User: A helix on my target, a phage head-tail adapter protein from a Chloroflexota bacterium, presents a tyrosine to a nanobody. What surrounds it?

The target sequence, possibly one domain of the protein: MKSGMRLYIKKMIRTYGQSVKRKKRVKHEDNGEVYYTYTDEEPVRGQFSQLTALDQAVNRWGVPVEADYIGTFLPGTEIYEGDLLYIDNAWYEVVNIMYRRTSGEVDYIEVLLRKRK

The starting nanobody: QVQLVESGGGLVQAGGSLKVSCAASGRTFPFNFMAWFRQAPGKEREFVSGINLLGDAYYADSVKGRFTISRDNTKNTVSLQMDSLKPEDTAVYYCAAVALPLFSVSRPEQYGYWGQGTQVTVSS

A model of the two together, with the target as the first chain:
Amino acid sequence: MKSGMRLYIKKMIRTYGQSVKRKKRVKHEDNGEVYYTYTDEEPVRGQFSQLTALDQAVNRWGVPVEADYIGTFLPGTEIYEGDLLYIDNAWYEVVNIMYRRTSGEVDYIEVLLRKRK
Amino acid sequence: QVQLVESGGGLVQAGGSLKVSCAASGRTFPFNFMAWFRQAPGKEREFVSGINLLGDAYYADSVKGRFTISRDNTKNTVSLQMDSLKPEDTAVYYCAAVALPLFSVSRPEQYGYWGQGTQVTVSS
């Protein structure tokens, strides 16, 4: 069962996924002030789906979160809140991350993405 | 707006066959998972069959070997071929779908999209 879901996700990302540009958010602390910068663009591969109100009504995230896309990544992918992804000619911010498990091991990473202005 | 529309229901004699189909309108990319549920009068809606984006099929024990699910990702359609029908298969059959990978395929609350249903009646 757990190997089945992980294998499905691997194949699904291979077949229906895409590589997108990603900037990692980097936290700095200087003179008591916290600020953020972004790394150079690096590719990251995942499967991305636009969310609708009906998808959000499934209540998969435990709380209502306004998001425009959801991304699905293999376990071990380095992706964190505040990272930026370039999807469909716009930048999206990772606003939530969930590590999905069926039997204890992480089978995939699921992120909620919100469009930057 | 995305809508799921079932077709193909009807009346059939026990031992016969019937094919139900479901088409999604208003959506250009395929659902991650599509499924059939059924509900007989006075009973809870129960999972019948489902199929993921890669074509892996799932069946309730009560229909294994008799029902075959298939999908066409370019048309965003799912079909259920029902053979060796029994009176206990009589129900309204609902098409359901979700854009996300599922943990549990048999729980109706995991699906965000539903059709209005099509009646299947199996007479003895």

Expert: That is the target's Tyr8, in a helical stretch with Ile9, Met12 and Tyr16. Nothing here has been assayed: the structures and all effects on binding are model predictions. Numbering runs sequentially along each chain, without an antibody scheme.

The nanobody's Asn32, in CDR1, hydrogen-bonds to Tyr8, while CDR2 rests against the same helical stretch. CDR3 reaches the target's Ile9, Tyr108, Arg60 and Asp55.

User: What happens with L53M and L100A together?

Expert: Computed binding goes up, making this mutant the running best. In CDR2, Leu53 touches the target's Tyr16, and the longer, flexible methionine reaches Met12 as well. In CDR3, Leu100 lies against the target's Arg60 and Ile70, while alanine keeps only Arg60. Broader hydrophobic contact with the helix may help, but neither change appears alone, so the credit cannot be divided.

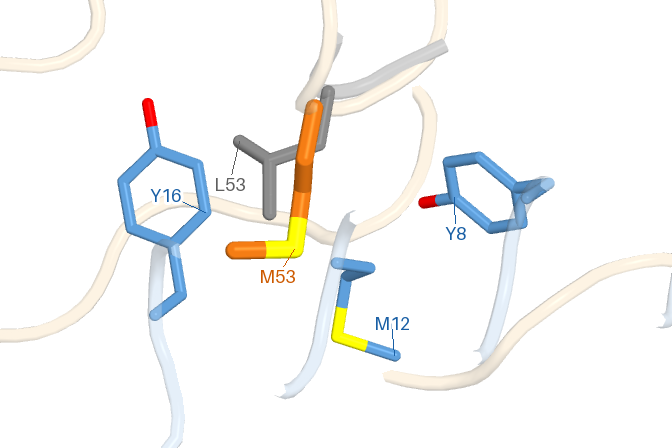
L53M beside the target's Tyr8, Met12 and Tyr16, with the old side chain gray, the new one orange and target residues blue. Only one of the repeated predictions is pictured each time, with dashes for its possible hydrogen bonds; the text follows the consensus of the predictions, so the two can differ.

User: How about R27T with N32F, both in CDR1?

Expert: Computed binding goes down sharply, and the mutant has no reliable pose. Arg27 only grazes the target's Ser49 and Gln50, but Asn32 hydrogen-bonds to Tyr8, which a phenylalanine side chain cannot do. That loss is a plausible cause, though R27T could also contribute. Neither change stays.

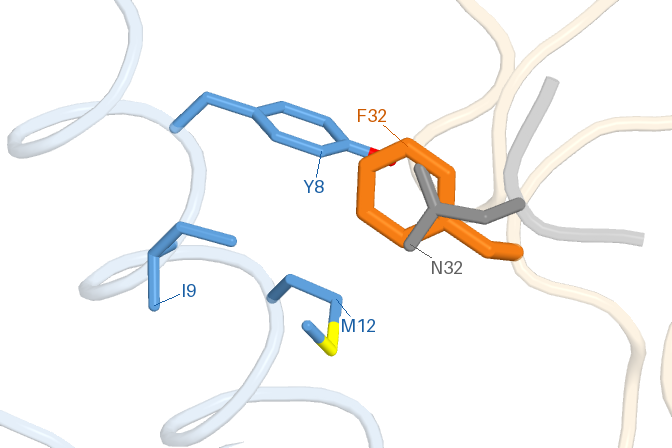
N32F with the target's Tyr8, Ile9 and Met12.

User: And P101A, in CDR3?

Expert: It brings a large drop in computed binding, with no dependable placement of the nanobody, so proline stays. Pro101 sits against the target's Ile9 and Tyr108, and its backbone hydrogen-bonds to Arg60. Its ring both supplies nonpolar surface and restrains the backbone, so alanine may lose fit and loop shape together.

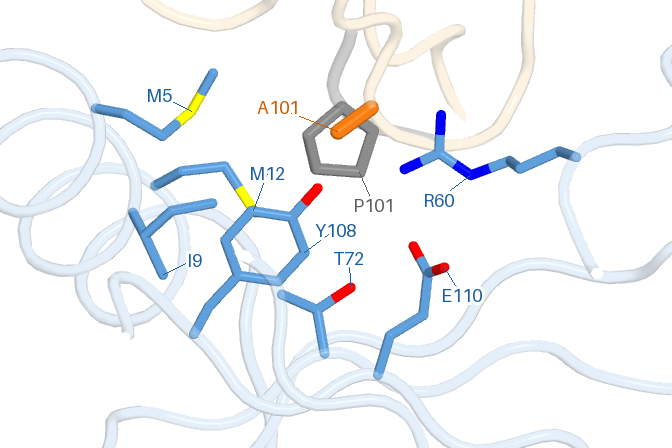
P101A overlaid on the running best's pose, with the target's Met5, Ile9, Met12, Arg60, Thr72, Tyr108 and Glu110.

User: What does L102I do next door?

Expert: Computed binding holds about level, and the running best keeps leucine. Both isomers just brush the target's Met5 and Arg60, so moving the side chain's branch seems to matter little. A new contact between the nanobody's Phe29 and the target's Tyr69 brings no clear benefit.

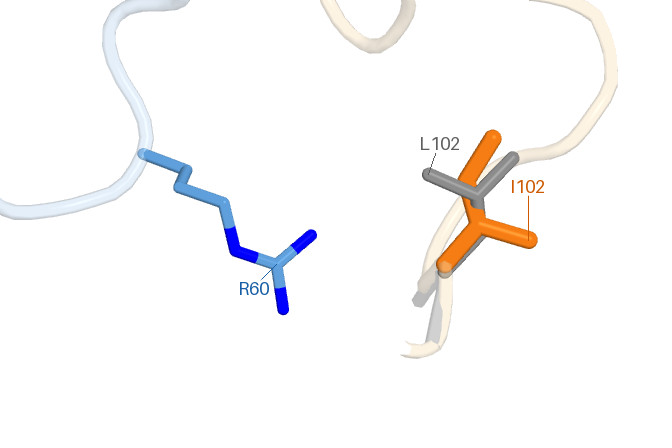
L102I near the target's Arg60.

User: What about D56Y, in CDR2?

Expert: Down goes computed binding, by a wide margin, and no trustworthy pose emerges. Asp56 has only a glancing contact with the target's Tyr8, which hardly explains the loss. A bulky ring might crowd that spot, or the negative charge might suit the target's nearby Lys11. Aspartate remains.

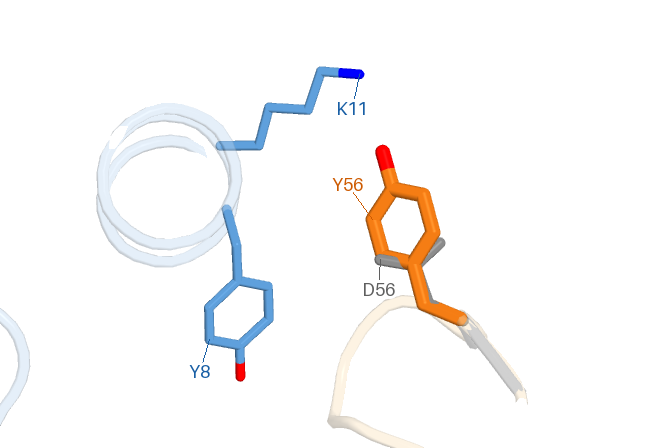
D56Y overlaid on the running best's pose, with the target's Tyr8 and Lys11.

User: How does P101L fare?

Expert: Computed binding goes down steeply, and the complex cannot be modelled with confidence. Leucine offers ample nonpolar surface for the target's Ile9 and Tyr108, yet does not replace proline. Since smaller and larger side chains both fare poorly, the ring's shape or backbone restraint probably matters. The running best stands.

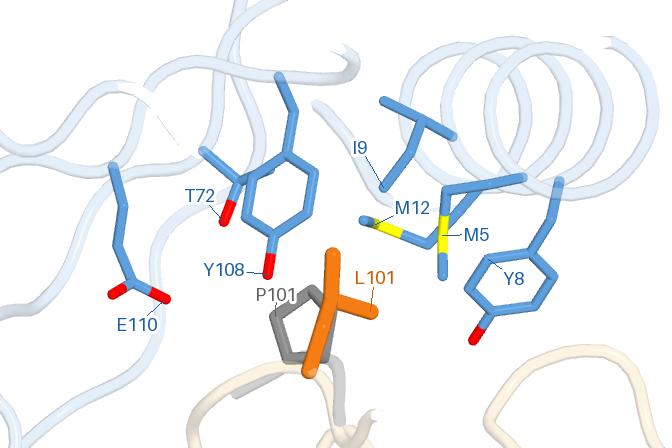
P101L among the target's Met5, Tyr8, Ile9, Met12, Thr72, Tyr108 and Glu110.

User: What comes of V98S, near the start of CDR3?

Expert: This change raises computed binding and joins the running best. Neither valine nor serine makes a lasting contact with the target, so contacts do not explain the gain. A small polar residue might let the loop settle differently, but that is conjecture.

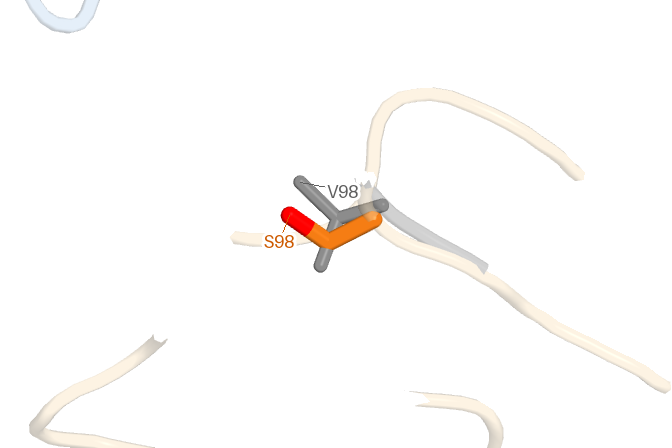
V98S, with no target residue close enough to be drawn.

User: And P30F, in CDR1?

Expert: Computed binding is essentially unchanged, so the change is left behind. Pro30 has no consistent partner here, and phenylalanine merely skims the target's Ser49. A large ring presumably gains little from so light a touch on a small polar residue.

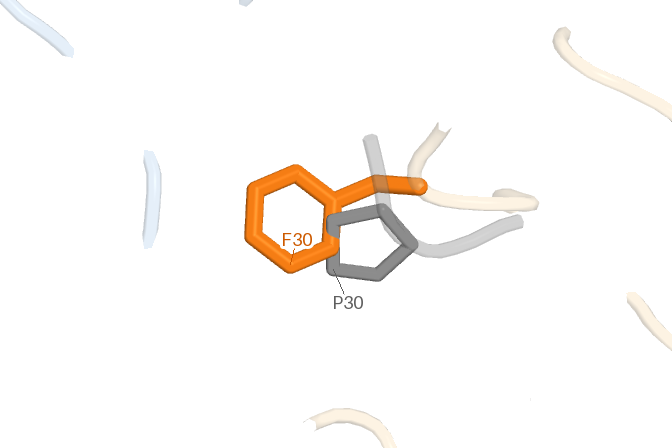
P30F, with no target residue within drawing range.

User: What about the nanobody's L54M?

Expert: Computed binding goes up, and this becomes the running best. In CDR2, Leu54 lies against the target's Tyr8, Lys11, Met12 and Tyr16. Methionine keeps them all and adds Thr15. Its unbranched chain probably follows the helix surface better, staying hydrophobic while reaching farther.

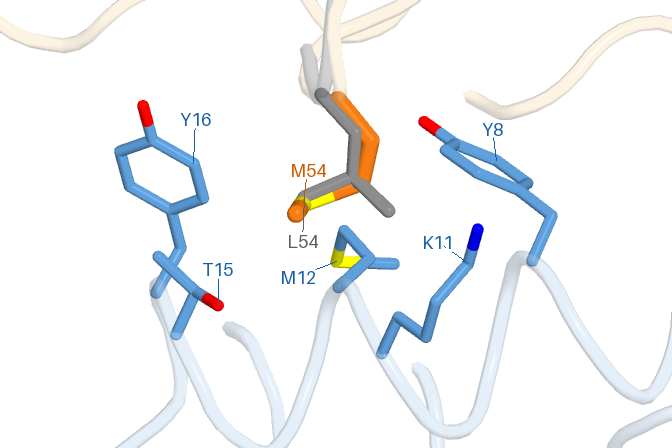
L54M with the target's Tyr8, Lys11, Met12, Thr15 and Tyr16.

User: What does methionine do in CDR3, as P101M?

Expert: There it sends computed binding far down, and proline is retained. Met101 keeps the target's Ile9 and Tyr108 and extends to Met5 and Tyr8, but the backbone bond to Arg60 disappears. The nanobody also loses Asn32's hydrogen bond to Tyr8 and Phe103's contact with Tyr108. The extra reach appears to disturb its neighbors.

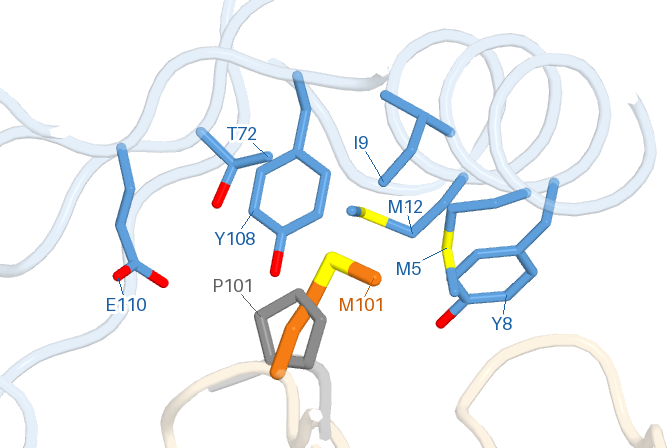
P101M among the target's Met5, Tyr8, Ile9, Met12, Thr72, Tyr108 and Glu110.

User: How about Y113T, at the end of CDR3?

Expert: With threonine, computed binding goes down, so tyrosine stays. Tyr113 hydrogen-bonds to the target's Thr52 and Asp55 and rests against its Leu54 and Asp55. Threonine preserves only the Thr52 bond, suggesting that a hydroxyl needs the ring's reach and surface here.

CDR1 shifts too: Phe29 trades the target's Gln47 for Phe48, Ser49 and Tyr69, and Pro30 loses a contact it now has with Tyr16.

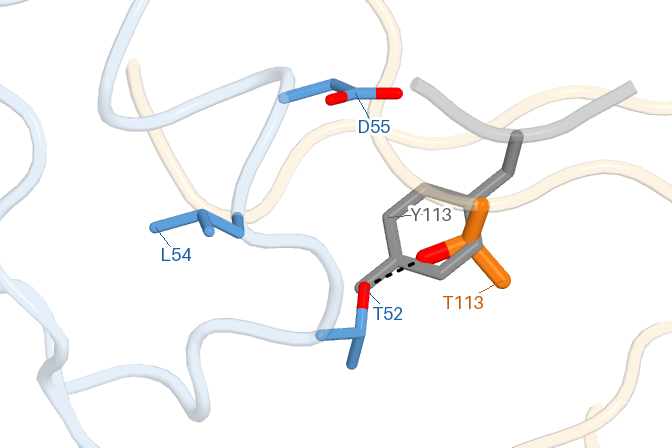
Y113T with the target's Thr52, Leu54 and Asp55.

User: And F103L, also in CDR3?

Expert: Computed binding rises, and leucine enters the running best. Phe103 touches the target's Arg100, Arg101, Thr102 and Tyr108, whereas leucine keeps just Arg100 and Tyr108. The nanobody's Pro30 also leaves Tyr16, and its Ala100 eases away from Arg60. These losses do not account for the gain, though a smaller hydrophobic group may sit more comfortably here.

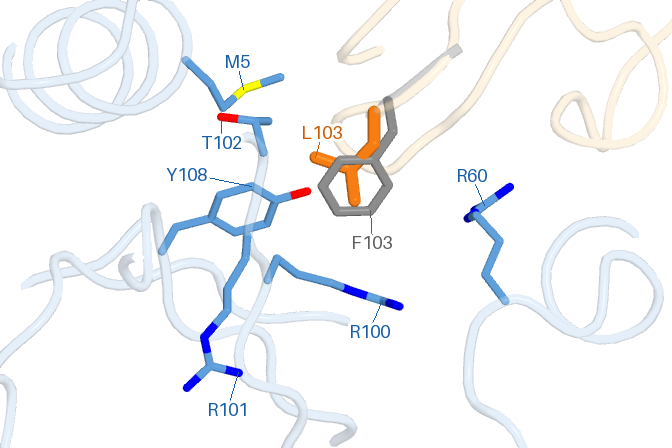
F103L with the target's Met5, Arg60, Arg100, Arg101, Thr102 and Tyr108.

User: With Leu103 in place, what does P101M do?

Expert: Again computed binding goes down heavily, and the running best is unchanged. Methionine adds the target's Met5 and Tyr8 to Ile9 and Tyr108, and now makes a backbone bond to Arg60 that proline lacks in this background. The nanobody's Pro30 gains Tyr16, and its Ala100 gains Ile70.

Yet Asn32 again loses its bond to Tyr8, and position 103 again loses Tyr108. Those recurring losses are a likelier explanation than the Arg60 bond.

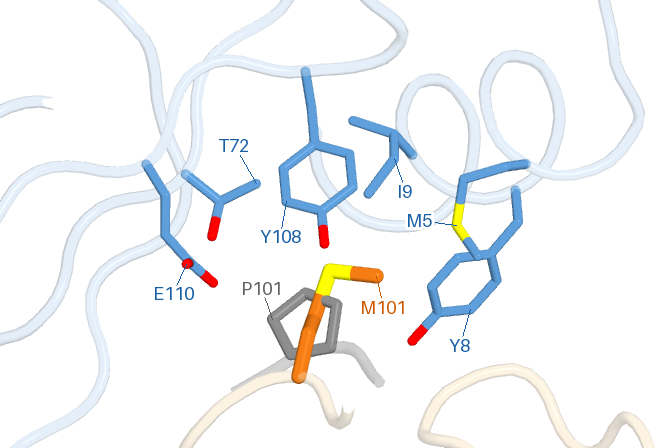
P101M with the target's Met5, Tyr8, Ile9, Thr72, Tyr108 and Glu110.

User: What about A100D with Y111F, both in CDR3?

Expert: The pair lowers computed binding greatly and leaves no credible pose, so neither is kept. Ala100 lightly touches the target's Arg60, Ile70 and Glu110, and Tyr111 grazes its Val58. Aspartate could be unwelcome beside a hydrophobic isoleucine and a like-charged glutamate, but the hydroxyl removed from Tyr111 may matter too.

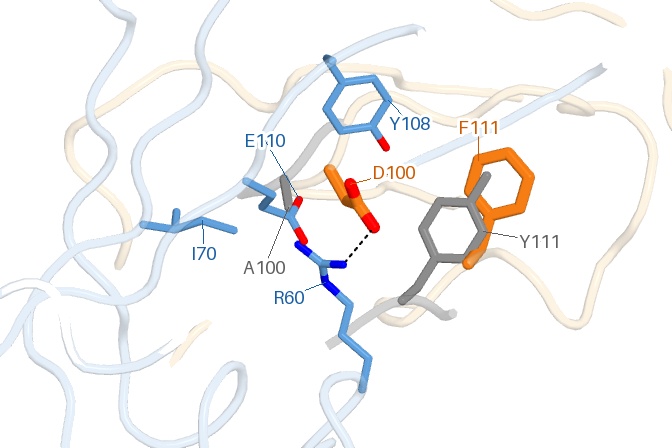
The A100D and Y111F mutant, with the target's Arg60, Ile70, Tyr108 and Glu110.

User: And L102D?

Expert: Computed binding goes down a long way, so leucine stays. Where Leu102 brushes the target's Met5 and Arg60, aspartate presses against Met5 and Tyr108 and makes a backbone hydrogen bond to Arg60. Placing a charge against those largely nonpolar side chains may be costly, a problem isoleucine avoids.

Elsewhere, the nanobody's Arg27 loses a hydrogen bond to the backbone of the target's Gln50, and its Phe29 moves from Gln47 to Ser49. New contacts from its Asn73 to Tyr16 and its Ala100 to Arg60 do not compensate.

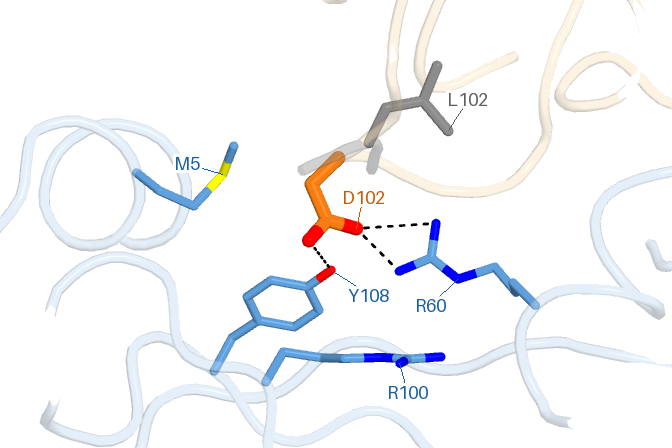
L102D with the target's Met5, Arg60, Arg100 and Tyr108.

User: Which design is best overall?

Expert: The one carrying L53M, L54M, V98S, L100A and F103L. Its computed binding is far above the starting nanobody's, and its interface is predicted with confidence.

Its sequence: QVQLVESGGGLVQAGGSLKVSCAASGRTFPFNFMAWFRQAPGKEREFVSGINMMGDAYYADSVKGRFTISRDNTKNTVSLQMDSLKPEDTAVYYCAASAAPLLSVSRPEQYGYWGQGTQVTVSS

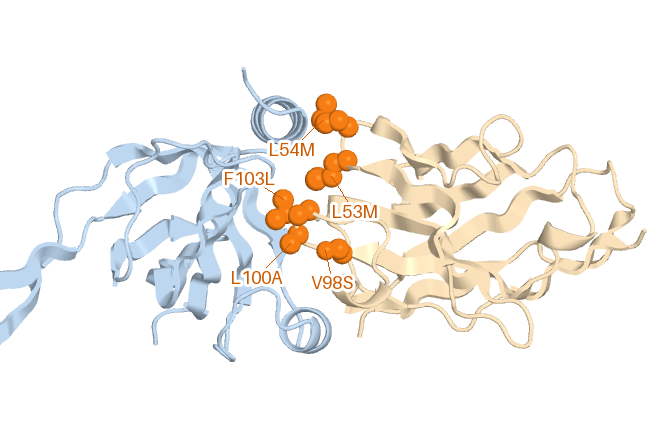
The whole final complex, with the target pale blue, the nanobody pale orange and side chains that differ from the start as orange spheres.

User: What does this target want from a binder?

Expert: Along the target's helical face from Tyr8 to Tyr16, the predictions favor flexible hydrophobic side chains: the nanobody's Met54, and Met53, which arrives paired with Ala100. Polar partners complete that face, with the nanobody's Asn32 bonding to Tyr8 and its framework Asn73 to Tyr16.

In CDR3, they favor Pro101 against the target's Ile9 and Tyr108, leucine over phenylalanine at 103 against Arg100 and Tyr108, and Tyr113 with a ring and hydroxyl for Thr52, Leu54 and Asp55. Ser98 helps without steady contact. The nanobody's Arg27, Phe29 and Gln110 add links to the target's Gln50, Gln47 and Arg60, respectively.

The predictions argue against replacing the nanobody's Pro101, shortening Tyr113, or placing tyrosine at 56 or aspartate at 102. R27T with N32F and A100D with Y111F are disfavored as pairs. Added contacts deserve caution when they displace the existing ones with the target's Tyr8 and Tyr108.